Engineer: The target is the IMD domain of human BAR/IMD domain-containing adapter protein 2.

Target sequence: MSLSRSEEMHRLTENVYKTIMEQFNPSLRNFIAMGKNYEKALAGVTYAAKGYFDALVKMGELASESQGSKELGDVLFQMAEVHRQIQNQLEEMLKSFHNELLTQLEQKVELDSRYLSAALKKYQTEQRSKGDALDKCQAELKKLRKKSQGSKNPQKYSDKELQYIDAISNKQGELENYVSDGYKTALTEERRRFCFLVEKQCAVAKNSAAYHSKGKELLAQKLPLWQQACADPSKIPERAVQLMQQVASN

Starting minibinder: LVGRFFQLLKDYLRAFGGSTSSMYTAEAQEILLELLKEEAAEEGMTDDDADSIAEIEELMRRNR

This is the structural model for those sequences.
Amino acid sequence: MSLSRSEEMHRLTENVYKTIMEQFNPSLRNFIAMGKNYEKALAGVTYAAKGYFDALVKMGELASESQGSKELGDVLFQMAEVHRQIQNQLEEMLKSFHNELLTQLEQKVELDSRYLSAALKKYQTEQRSKGDALDKCQAELKKLRKKSQGSKNPQKYSDKELQYIDAISNKQGELENYVSDGYKTALTEERRRFCFLVEKQCAVAKNSAAYHSKGKELLAQKLPLWQQACADPSKIPERAVQLMQQVASN
Amino acid sequence: LVGRFFQLLKDYLRAFGGSTSSMYTAEAQEILLELLKEEAAEEGMTDDDADSIAEIEELMRRNR
């Protein structure tokens, strides 16, 4: 690996930080904004659902007070209650969506507005420092070799020359290792941010699955009973049949 | 205001400190704290800022 490969990796490192700051974080701000719009729409659904099931309760009251369909009042009340339980689960999902996803992402974007530029600057400063130290050693070796060429006893300088060659080799390695570690660090910063986003989306997906599963389980359990309760639309209460029999015998 | 960012960092450390899925490593936390200290010094360090710094340093120590 040559110095030119180290310089290219250095540019790749800087580009990873630039991409996070200039592409990922602005896109995440838009993602958060769209999440807030989505949350508002779902809150509107819960509001409308409340009104709809309150109206269903009113129909249950009418059936409960009817002469021929009193038992269907309980069915309508059960329907409203089942849906009320499902709606409560959606409201819990929405609280978690707001508090656990949107607020957390927004706080992270705000901290990143300070952190990423500082992290990049720290990397750049140390990379420059190591590059300058290497350049200094190379310049000193060049001076020493020029002095040795003008000397009547060049062997006098050979130990010092070897010391500089060894120092240059060590400083080149230190620079290369720092740039390599810097690239690894930058890629890790990028990955941590995508992993965090995916993690929070998995939490949302888990809550959404719980909400839909609750609805499926409650409705599947009750639906056959409700269907059975309305299976005979011509059914007359026993009390009414008795009254009709009394009128007919007269 | 730097005070707002001190509070964000405290909230982060209380919620996610020590987590392997944390977005900010211990080194990242140190970089951010040093930046906020510099900003606070430039704006005039308050007693509230100094209290926040001490609390953040303790949270970072406990999470290590």

Every structure and binding outcome discussed here is computed rather than measured.

In the first round, I'm tempted to drop the variant with aspartate in place of Phe16 and tryptophan in place of Met23. Would that mean missing a better binder?

Analyst: Yes, keep it; it is predicted to bind far better. In the binder's loop, Trp23 keeps methionine's packing against target Lys108, Arg193 and Phe196, reaches target Phe24 and hydrogen bonds to Asp112. On helix 1, Asp16 trades packing against target Gln104 for a salt bridge with Lys108. Either mutation could explain the gain, and both enter the parent sequence.

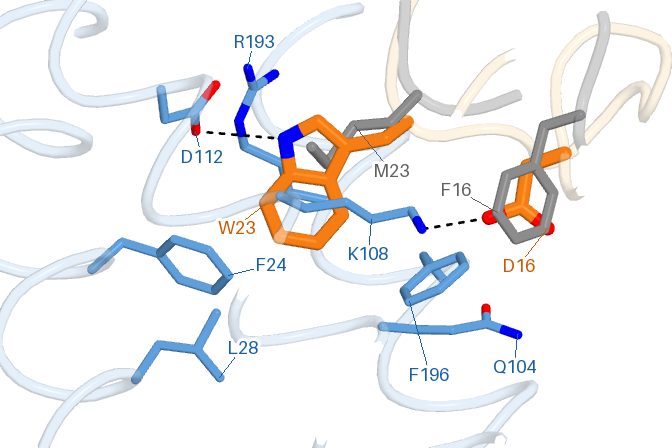
Tryptophan in place of Met23 and aspartate in place of Phe16, with old side chains gray, new ones orange and target residues, including Lys108, Asp112 and Phe196, blue. Only one of the repeated predictions is pictured each time, with dashes for its possible hydrogen bonds; the description keeps to bonds found in a majority of the models.

Engineer: Tighter or looser binding with proline in place of Thr20 and alanine in place of Ser22?

Analyst: Neither, really, in the predictions. Loop position 20 only grazes target Arg192 either way. Position 22 bonds to that arginine through the backbone, which probably makes the serine hydroxyl dispensable. The parent sequence stays.

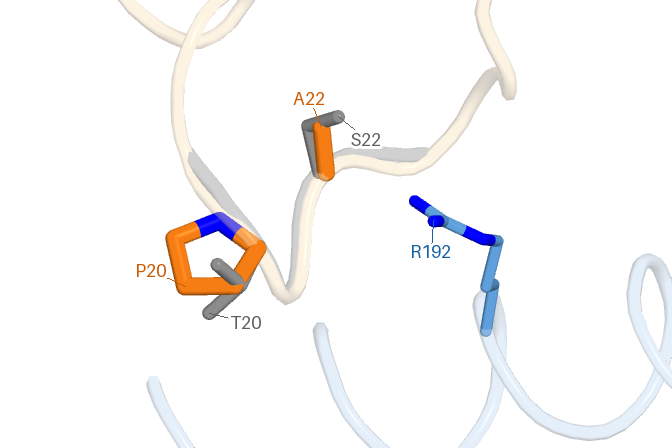
Alanine in place of Ser22 and proline in place of Thr20, with target Arg192.

Engineer: Judge the variant with glutamate in place of Asp11, glutamine in place of Trp23 and lysine in place of Tyr24: does binding drop?

Analyst: Yes, predicted binding drops sharply, so none is kept. Asp11 on helix 1 hardly meets the target, but Trp23 is well packed, and its loop neighbor Tyr24 lies against target Leu111 and Tyr115 while bonding to Asp112. Losing both rings is the likely cause, though the variant's placement is too uncertain to read new contacts.

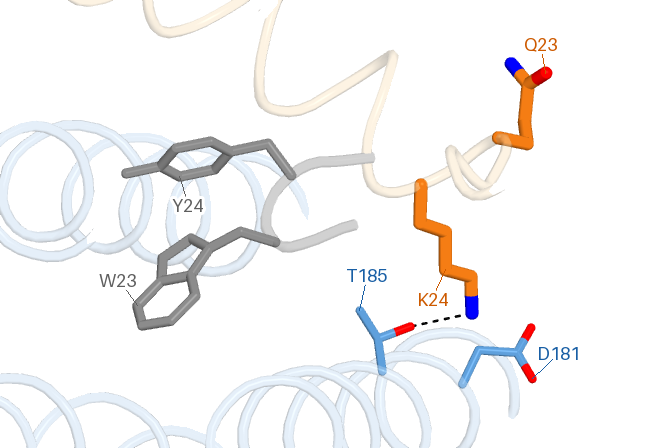
Glutamine in place of Trp23 and lysine in place of Tyr24, with the old binder overlaid on the new pose and target Asp181 and Thr185 drawn.

Engineer: What happens when the binder carries tyrosine in place of Phe5, glutamate in place of Ala15 and serine in place of Thr25?

Analyst: Binding is expected to improve. On helix 1, Tyr5 packs against target Glu110 and Arg114 as phenylalanine does, while Glu15 reaches target Gln104 with a hydrogen bond that alanine's side chain cannot make. In the loop, Ser25 loses most of threonine's contact with target Arg192. The new bond may help, but it isn't isolated. All three carry forward.

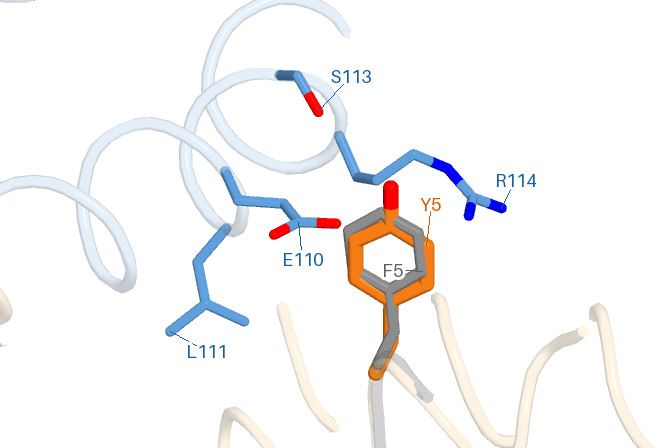
Tyrosine in place of Phe5, with target Glu110, Leu111, Ser113 and Arg114.

Engineer: Would I miss a better binder by dropping the variant with glutamine in place of Trp23 and glutamate in place of Ile31?

Analyst: No, drop it; modelled binding declines steeply. Gln23 still bonds to target Asp112 but loses the ring's contacts with target Phe24, Leu28 and Phe196. On helix 2, Glu31 gains a salt bridge with target Lys122 and gives up packing against Tyr115. Polar contacts apparently cannot replace the lost nonpolar surface.

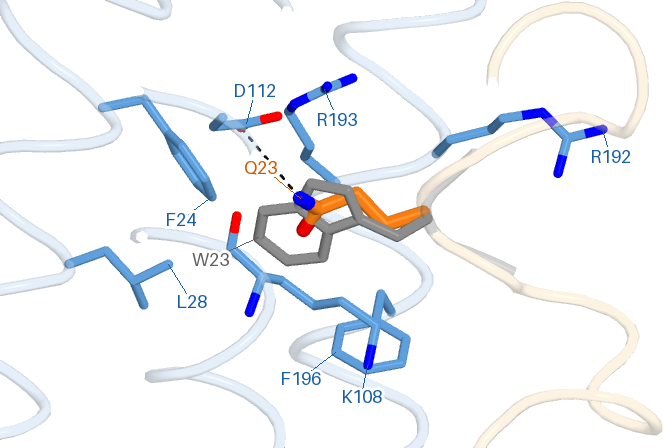
Glutamine in place of Trp23, with target residues including Phe24, Leu28, Asp112 and Phe196.

Engineer: Tighter or looser with asparagine in place of Arg4 and tyrosine in place of Ser21?

Analyst: Looser, as modelled. Arg4 on helix 1 forms a salt bridge with target Glu110, which the short, neutral asparagine cannot do. In the loop, Tyr21 still rests against target Cys195 and Glu199 but lacks serine's hydrogen bond to the latter. Either loss could matter, and the parent sequence stands.

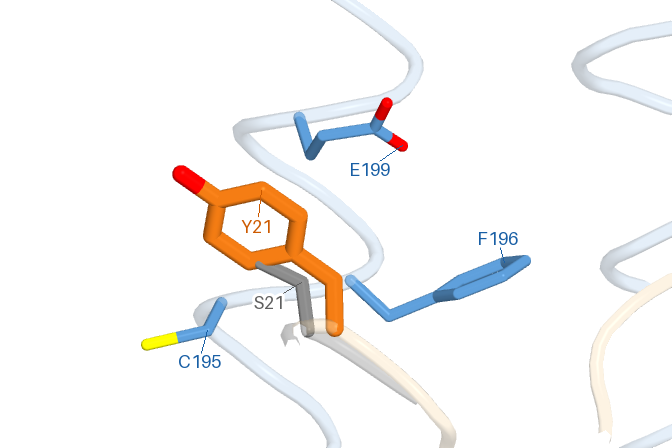
Tyrosine in place of Ser21, with target Cys195, Phe196 and Glu199.

Engineer: Judge lysine in place of Arg4, with tryptophan in place of both Tyr5 and Tyr12: does binding drop?

Analyst: Yes, computed binding drops a long way. All three sit on helix 1. Lys4 loses target Glu110 despite keeping the charge, Trp5 moves from target Arg114 toward Gln107 and Leu111, and Trp12 adds Leu111 to its Lys108 contact. Binder Leu8 loses its packing against Glu110 and Leu111, suggesting that the larger rings crowd it out. None is kept.

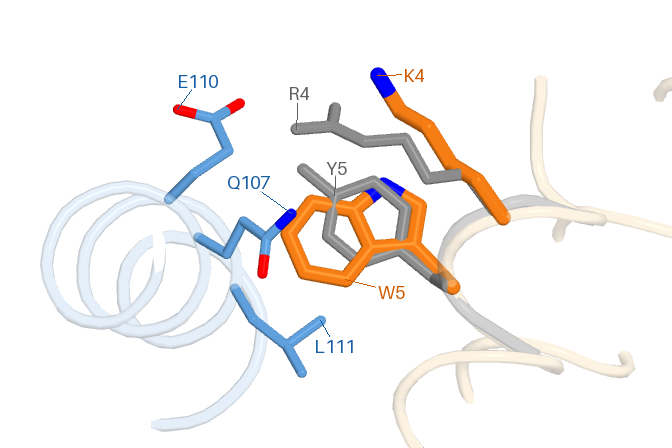
Tryptophan in place of Tyr5 and lysine in place of Arg4, with the old binder overlaid on the new pose and target Gln107, Glu110 and Leu111 drawn.

Engineer: What happens with phenylalanine in place of Leu9 and alanine in place of both Ser22 and Leu35?

Analyst: Predicted binding improves slightly. Position 9 on helix 1 still only brushes target Leu111, and Ala22 keeps the backbone bond. On helix 2, Ala35 largely withdraws from target Arg114 and Ala118, while binder Leu32 picks up Arg114 and binder Ile31 picks up Ala118 and Ala119. Perhaps the smaller residue lets its neighbors settle closer. All three join the parent sequence.

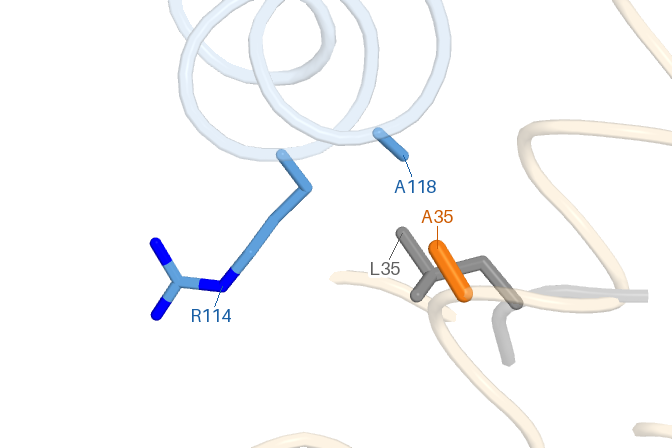
Alanine in place of Leu35, with target Arg114 and Ala118.

Engineer: I'm tempted to skip serine in place of Ala28, aspartate in place of Ala54 and leucine in place of Met60. Would I miss a better binder?

Analyst: No, it is predicted to bind about the same. Ser28 on helix 2 stays against target Tyr115 and adds hydrogen bonds to it and Glu189, which may only repay the cost of shedding water. Positions 54 and 60, on helix 3, make no lasting target contact. The parent sequence is unchanged.

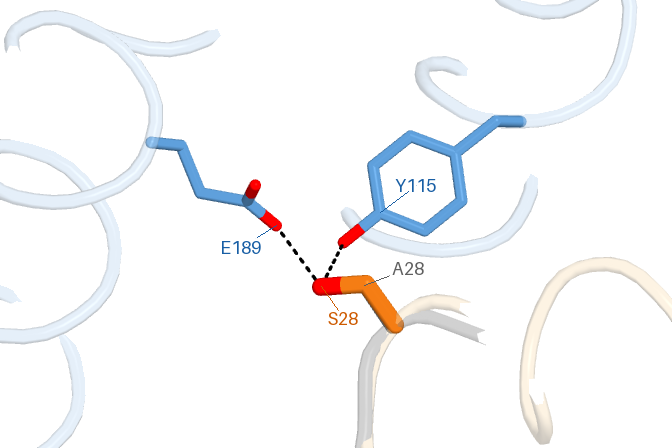
Serine in place of Ala28, with target Tyr115 and Glu189.

Engineer: Tighter or looser with serine in place of Leu1 and asparagine in place of Ser21?

Analyst: Slightly tighter, by prediction, so both carry forward. Position 1, at the binder's tip, has no stable target contact either way. Asn21 skims target Arg192 and Glu199 as serine does, and now Phe196 too. These contacts don't really explain the gain.

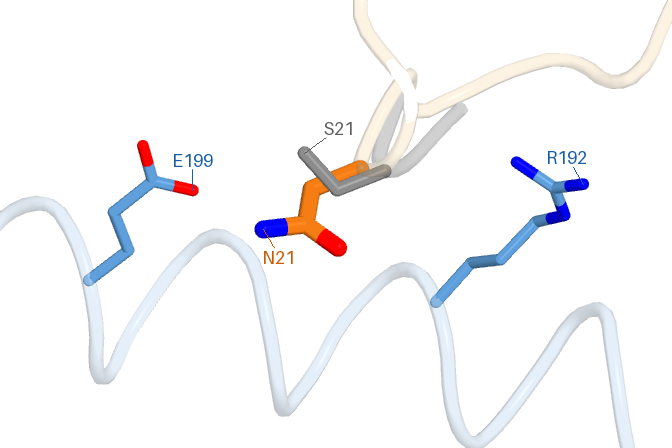
Asparagine in place of Ser21, with target Arg192 and Glu199.

Engineer: Judge asparagine in place of Arg4, isoleucine in place of Asp16 and lysine in place of Ile31: does binding drop?

Analyst: Yes, it is expected to drop. Arg4 has little contact to lose in this parent sequence, but Ile16 forfeits the salt bridge with target Lys108. Lys31 keeps target Tyr115 and Lys122 while losing Ala118 and Ala119, a small nonpolar patch that probably suits isoleucine better. These mutations are left behind.

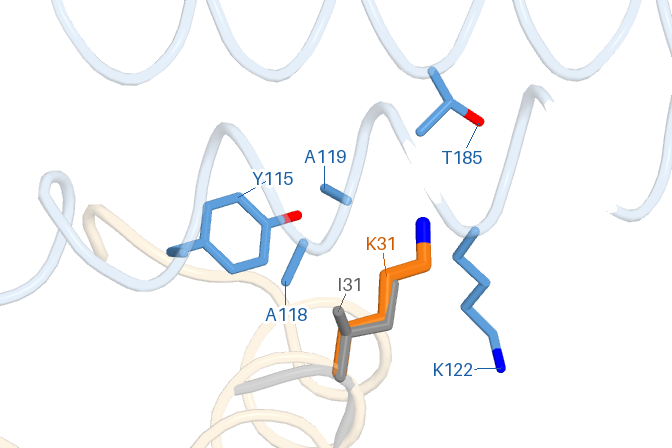
Lysine in place of Ile31, with target residues including Tyr115, Ala118, Ala119 and Lys122.

Engineer: What happens with glutamine in place of Glu15, phenylalanine in place of Tyr24 and serine in place of Ala28?

Analyst: Modelled binding stays about level, so the parent sequence remains. Binder Phe24 loses the hydrogen bonds to target Asp112 but keeps the packing against Leu111 and Tyr115. That suggests the ring matters more than the hydroxyl. There may be compensation, though, since Gln15 gains bonds to target Gln104, Gln107 and Lys108, and Ser28 to target Tyr115 and Glu189.

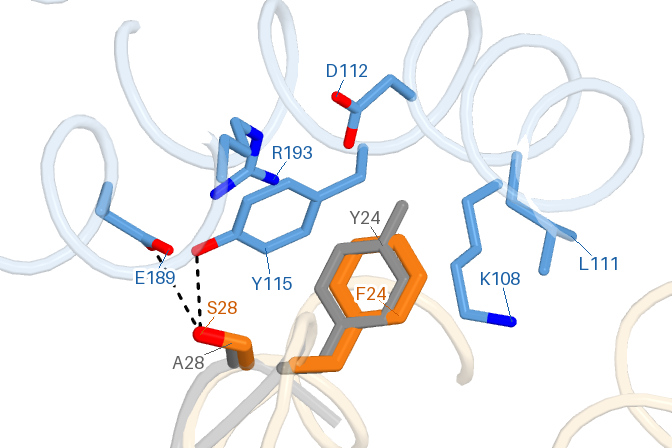
Phenylalanine in place of Tyr24 and serine in place of Ala28, with target residues including Leu111, Asp112, Tyr115 and Glu189.

Engineer: Suppose I drop the variant with glutamine in place of Trp23, tryptophan in place of Ile31 and aspartate in place of Glu39. Am I missing a better binder?

Analyst: No, drop it; predicted binding is far weaker. Gln23 exchanges tryptophan's contacts for just a backbone bond to target Arg192. Trp31 keeps only target Lys122, perhaps being too bulky for isoleucine's spot. Asp39 on helix 2 preserves the salt bridge with target Arg114, so the other two mutations are likelier causes.

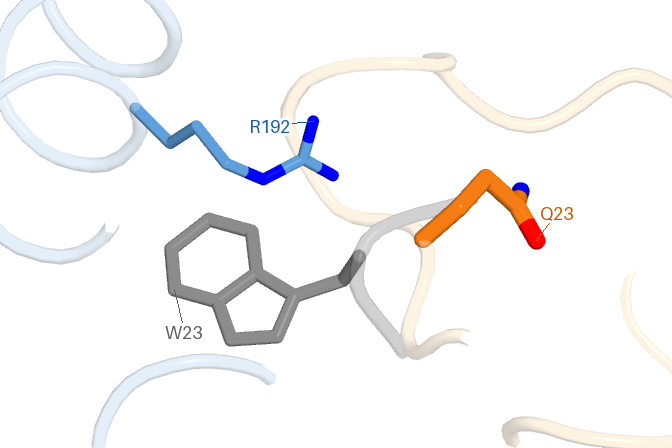
Glutamine in place of Trp23, with the old binder overlaid on the new pose and target Arg192 drawn.

Engineer: Tighter or looser with lysine in place of Tyr24 and aspartate in place of Glu39?

Analyst: Much looser, as computed. Lys24 leaves target Leu111, Asp112 and Tyr115 for a faint touch on Arg192, and the binder shifts position. Asp39 again holds target Arg114. The likely trouble is replacing a ring with a positive charge near the target's own lysine and arginines. Neither is kept.

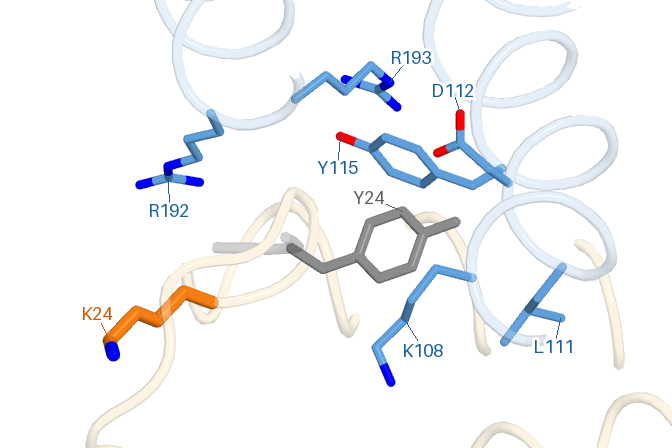
Lysine in place of Tyr24, with target residues including Lys108, Leu111, Tyr115 and Arg192.

Engineer: Judge tyrosine in place of Arg4, asparagine in place of Asp16 and glutamate in place of Ala28: does binding drop?

Analyst: Yes, it drops in the prediction. Position 4 remains marginal, and neutral Asn16 loses the salt bridge with target Lys108. Glu28 stays against target Tyr115 and pairs with Arg192, but also approaches the negative Glu189. That repulsion or the lost bridge may outweigh the new pairing. The parent sequence stays.

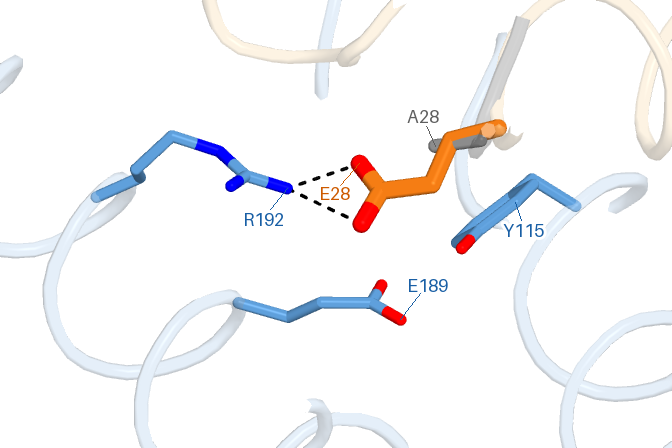
Glutamate in place of Ala28, with target Tyr115, Glu189 and Arg192.

Engineer: What happens with methionine in place of Leu8 and aspartate in place of Tyr24?

Analyst: Binding is expected to deteriorate, so neither carries forward. Met8 on helix 1 extends from target Leu111 to Gln107 and Glu110. Asp24 pairs with target Lys108, but binder Asp16 loses that same partner, and tyrosine's packing and hydrogen bonds disappear. A salt bridge seems a poor substitute for the ring.

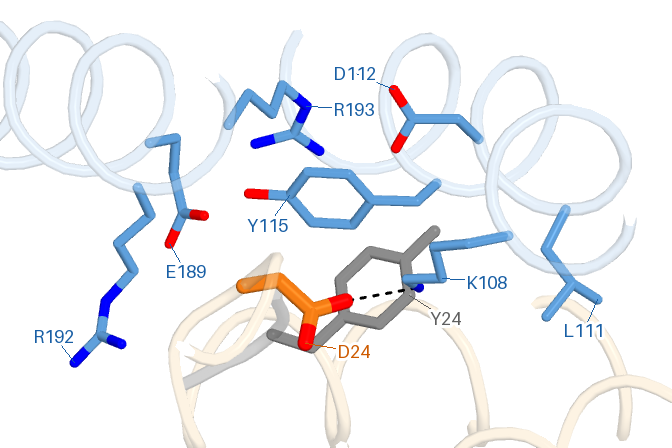
Aspartate in place of Tyr24, with target residues including Lys108, Leu111, Asp112 and Tyr115.

Engineer: I'm tempted to leave out leucine in place of Phe9 with serine in place of Ala28. Would I miss a better binder?

Analyst: No, computed binding is about the same. Either residue at position 9 scarcely reaches target Leu111, and Ser28's bonds to target Tyr115 and Glu189 again bring no evident benefit. The parent sequence is retained.

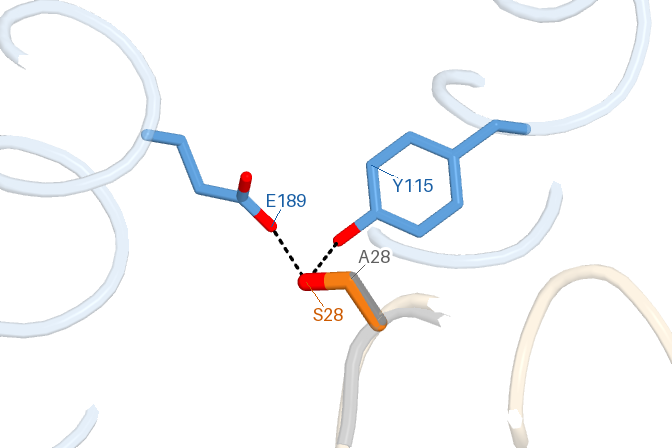
Serine in place of Ala28, shown with target Tyr115 and Glu189.

Engineer: Which design comes out best overall?

Analyst: The one from the tenth round, which has a confidently modelled interface and is predicted to bind far better than the start.

Its sequence: SVGRYFQLFKDYLREDGGSTNAWYSAEAQEILLEALKEEAAEEGMTDDDADSIAEIEELMRRNR

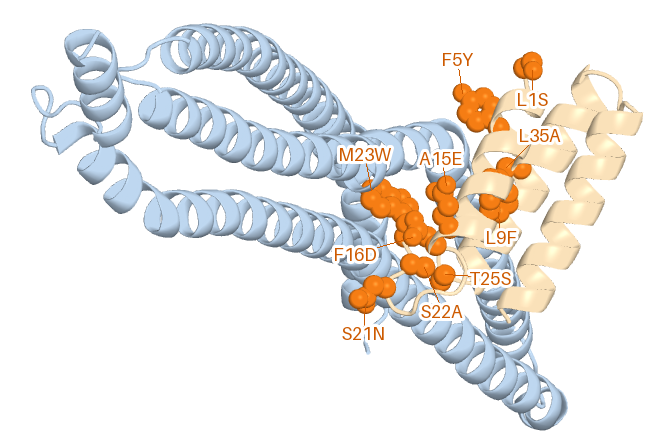
The whole final complex, with the target pale blue, the binder pale orange and side chains that differ from the start as orange spheres.

Engineer: So what does this target want from a binder?

Analyst: Above all, the predictions favor two aromatic residues in the binder's loop, although mutations always come in groups here, so individual roles are inferred. Trp23 packs against target Lys108, Arg193 and Phe196 while bonding to Asp112. Position 24 covers target Leu111 and Tyr115, with tyrosine or apparently phenylalanine.

Around them, the predictions favor moderately sized packing residues: binder Tyr5, Leu8 and Tyr12 along target Lys108, Leu111 and Arg114, and binder Ile31 and Leu32 around target Tyr115, with a small alanine or serine at 28. Acidic residues at binder positions 16 and 39 complement target Lys108 and Arg114.

Predicted binding suffers in variants with glutamine at 23, a charge at 24, a charge or tryptophan at 31, glutamate at 28, or tryptophans at both 5 and 12. Extra hydrogen bonds and salt bridges seem worth little when they cost the central packing.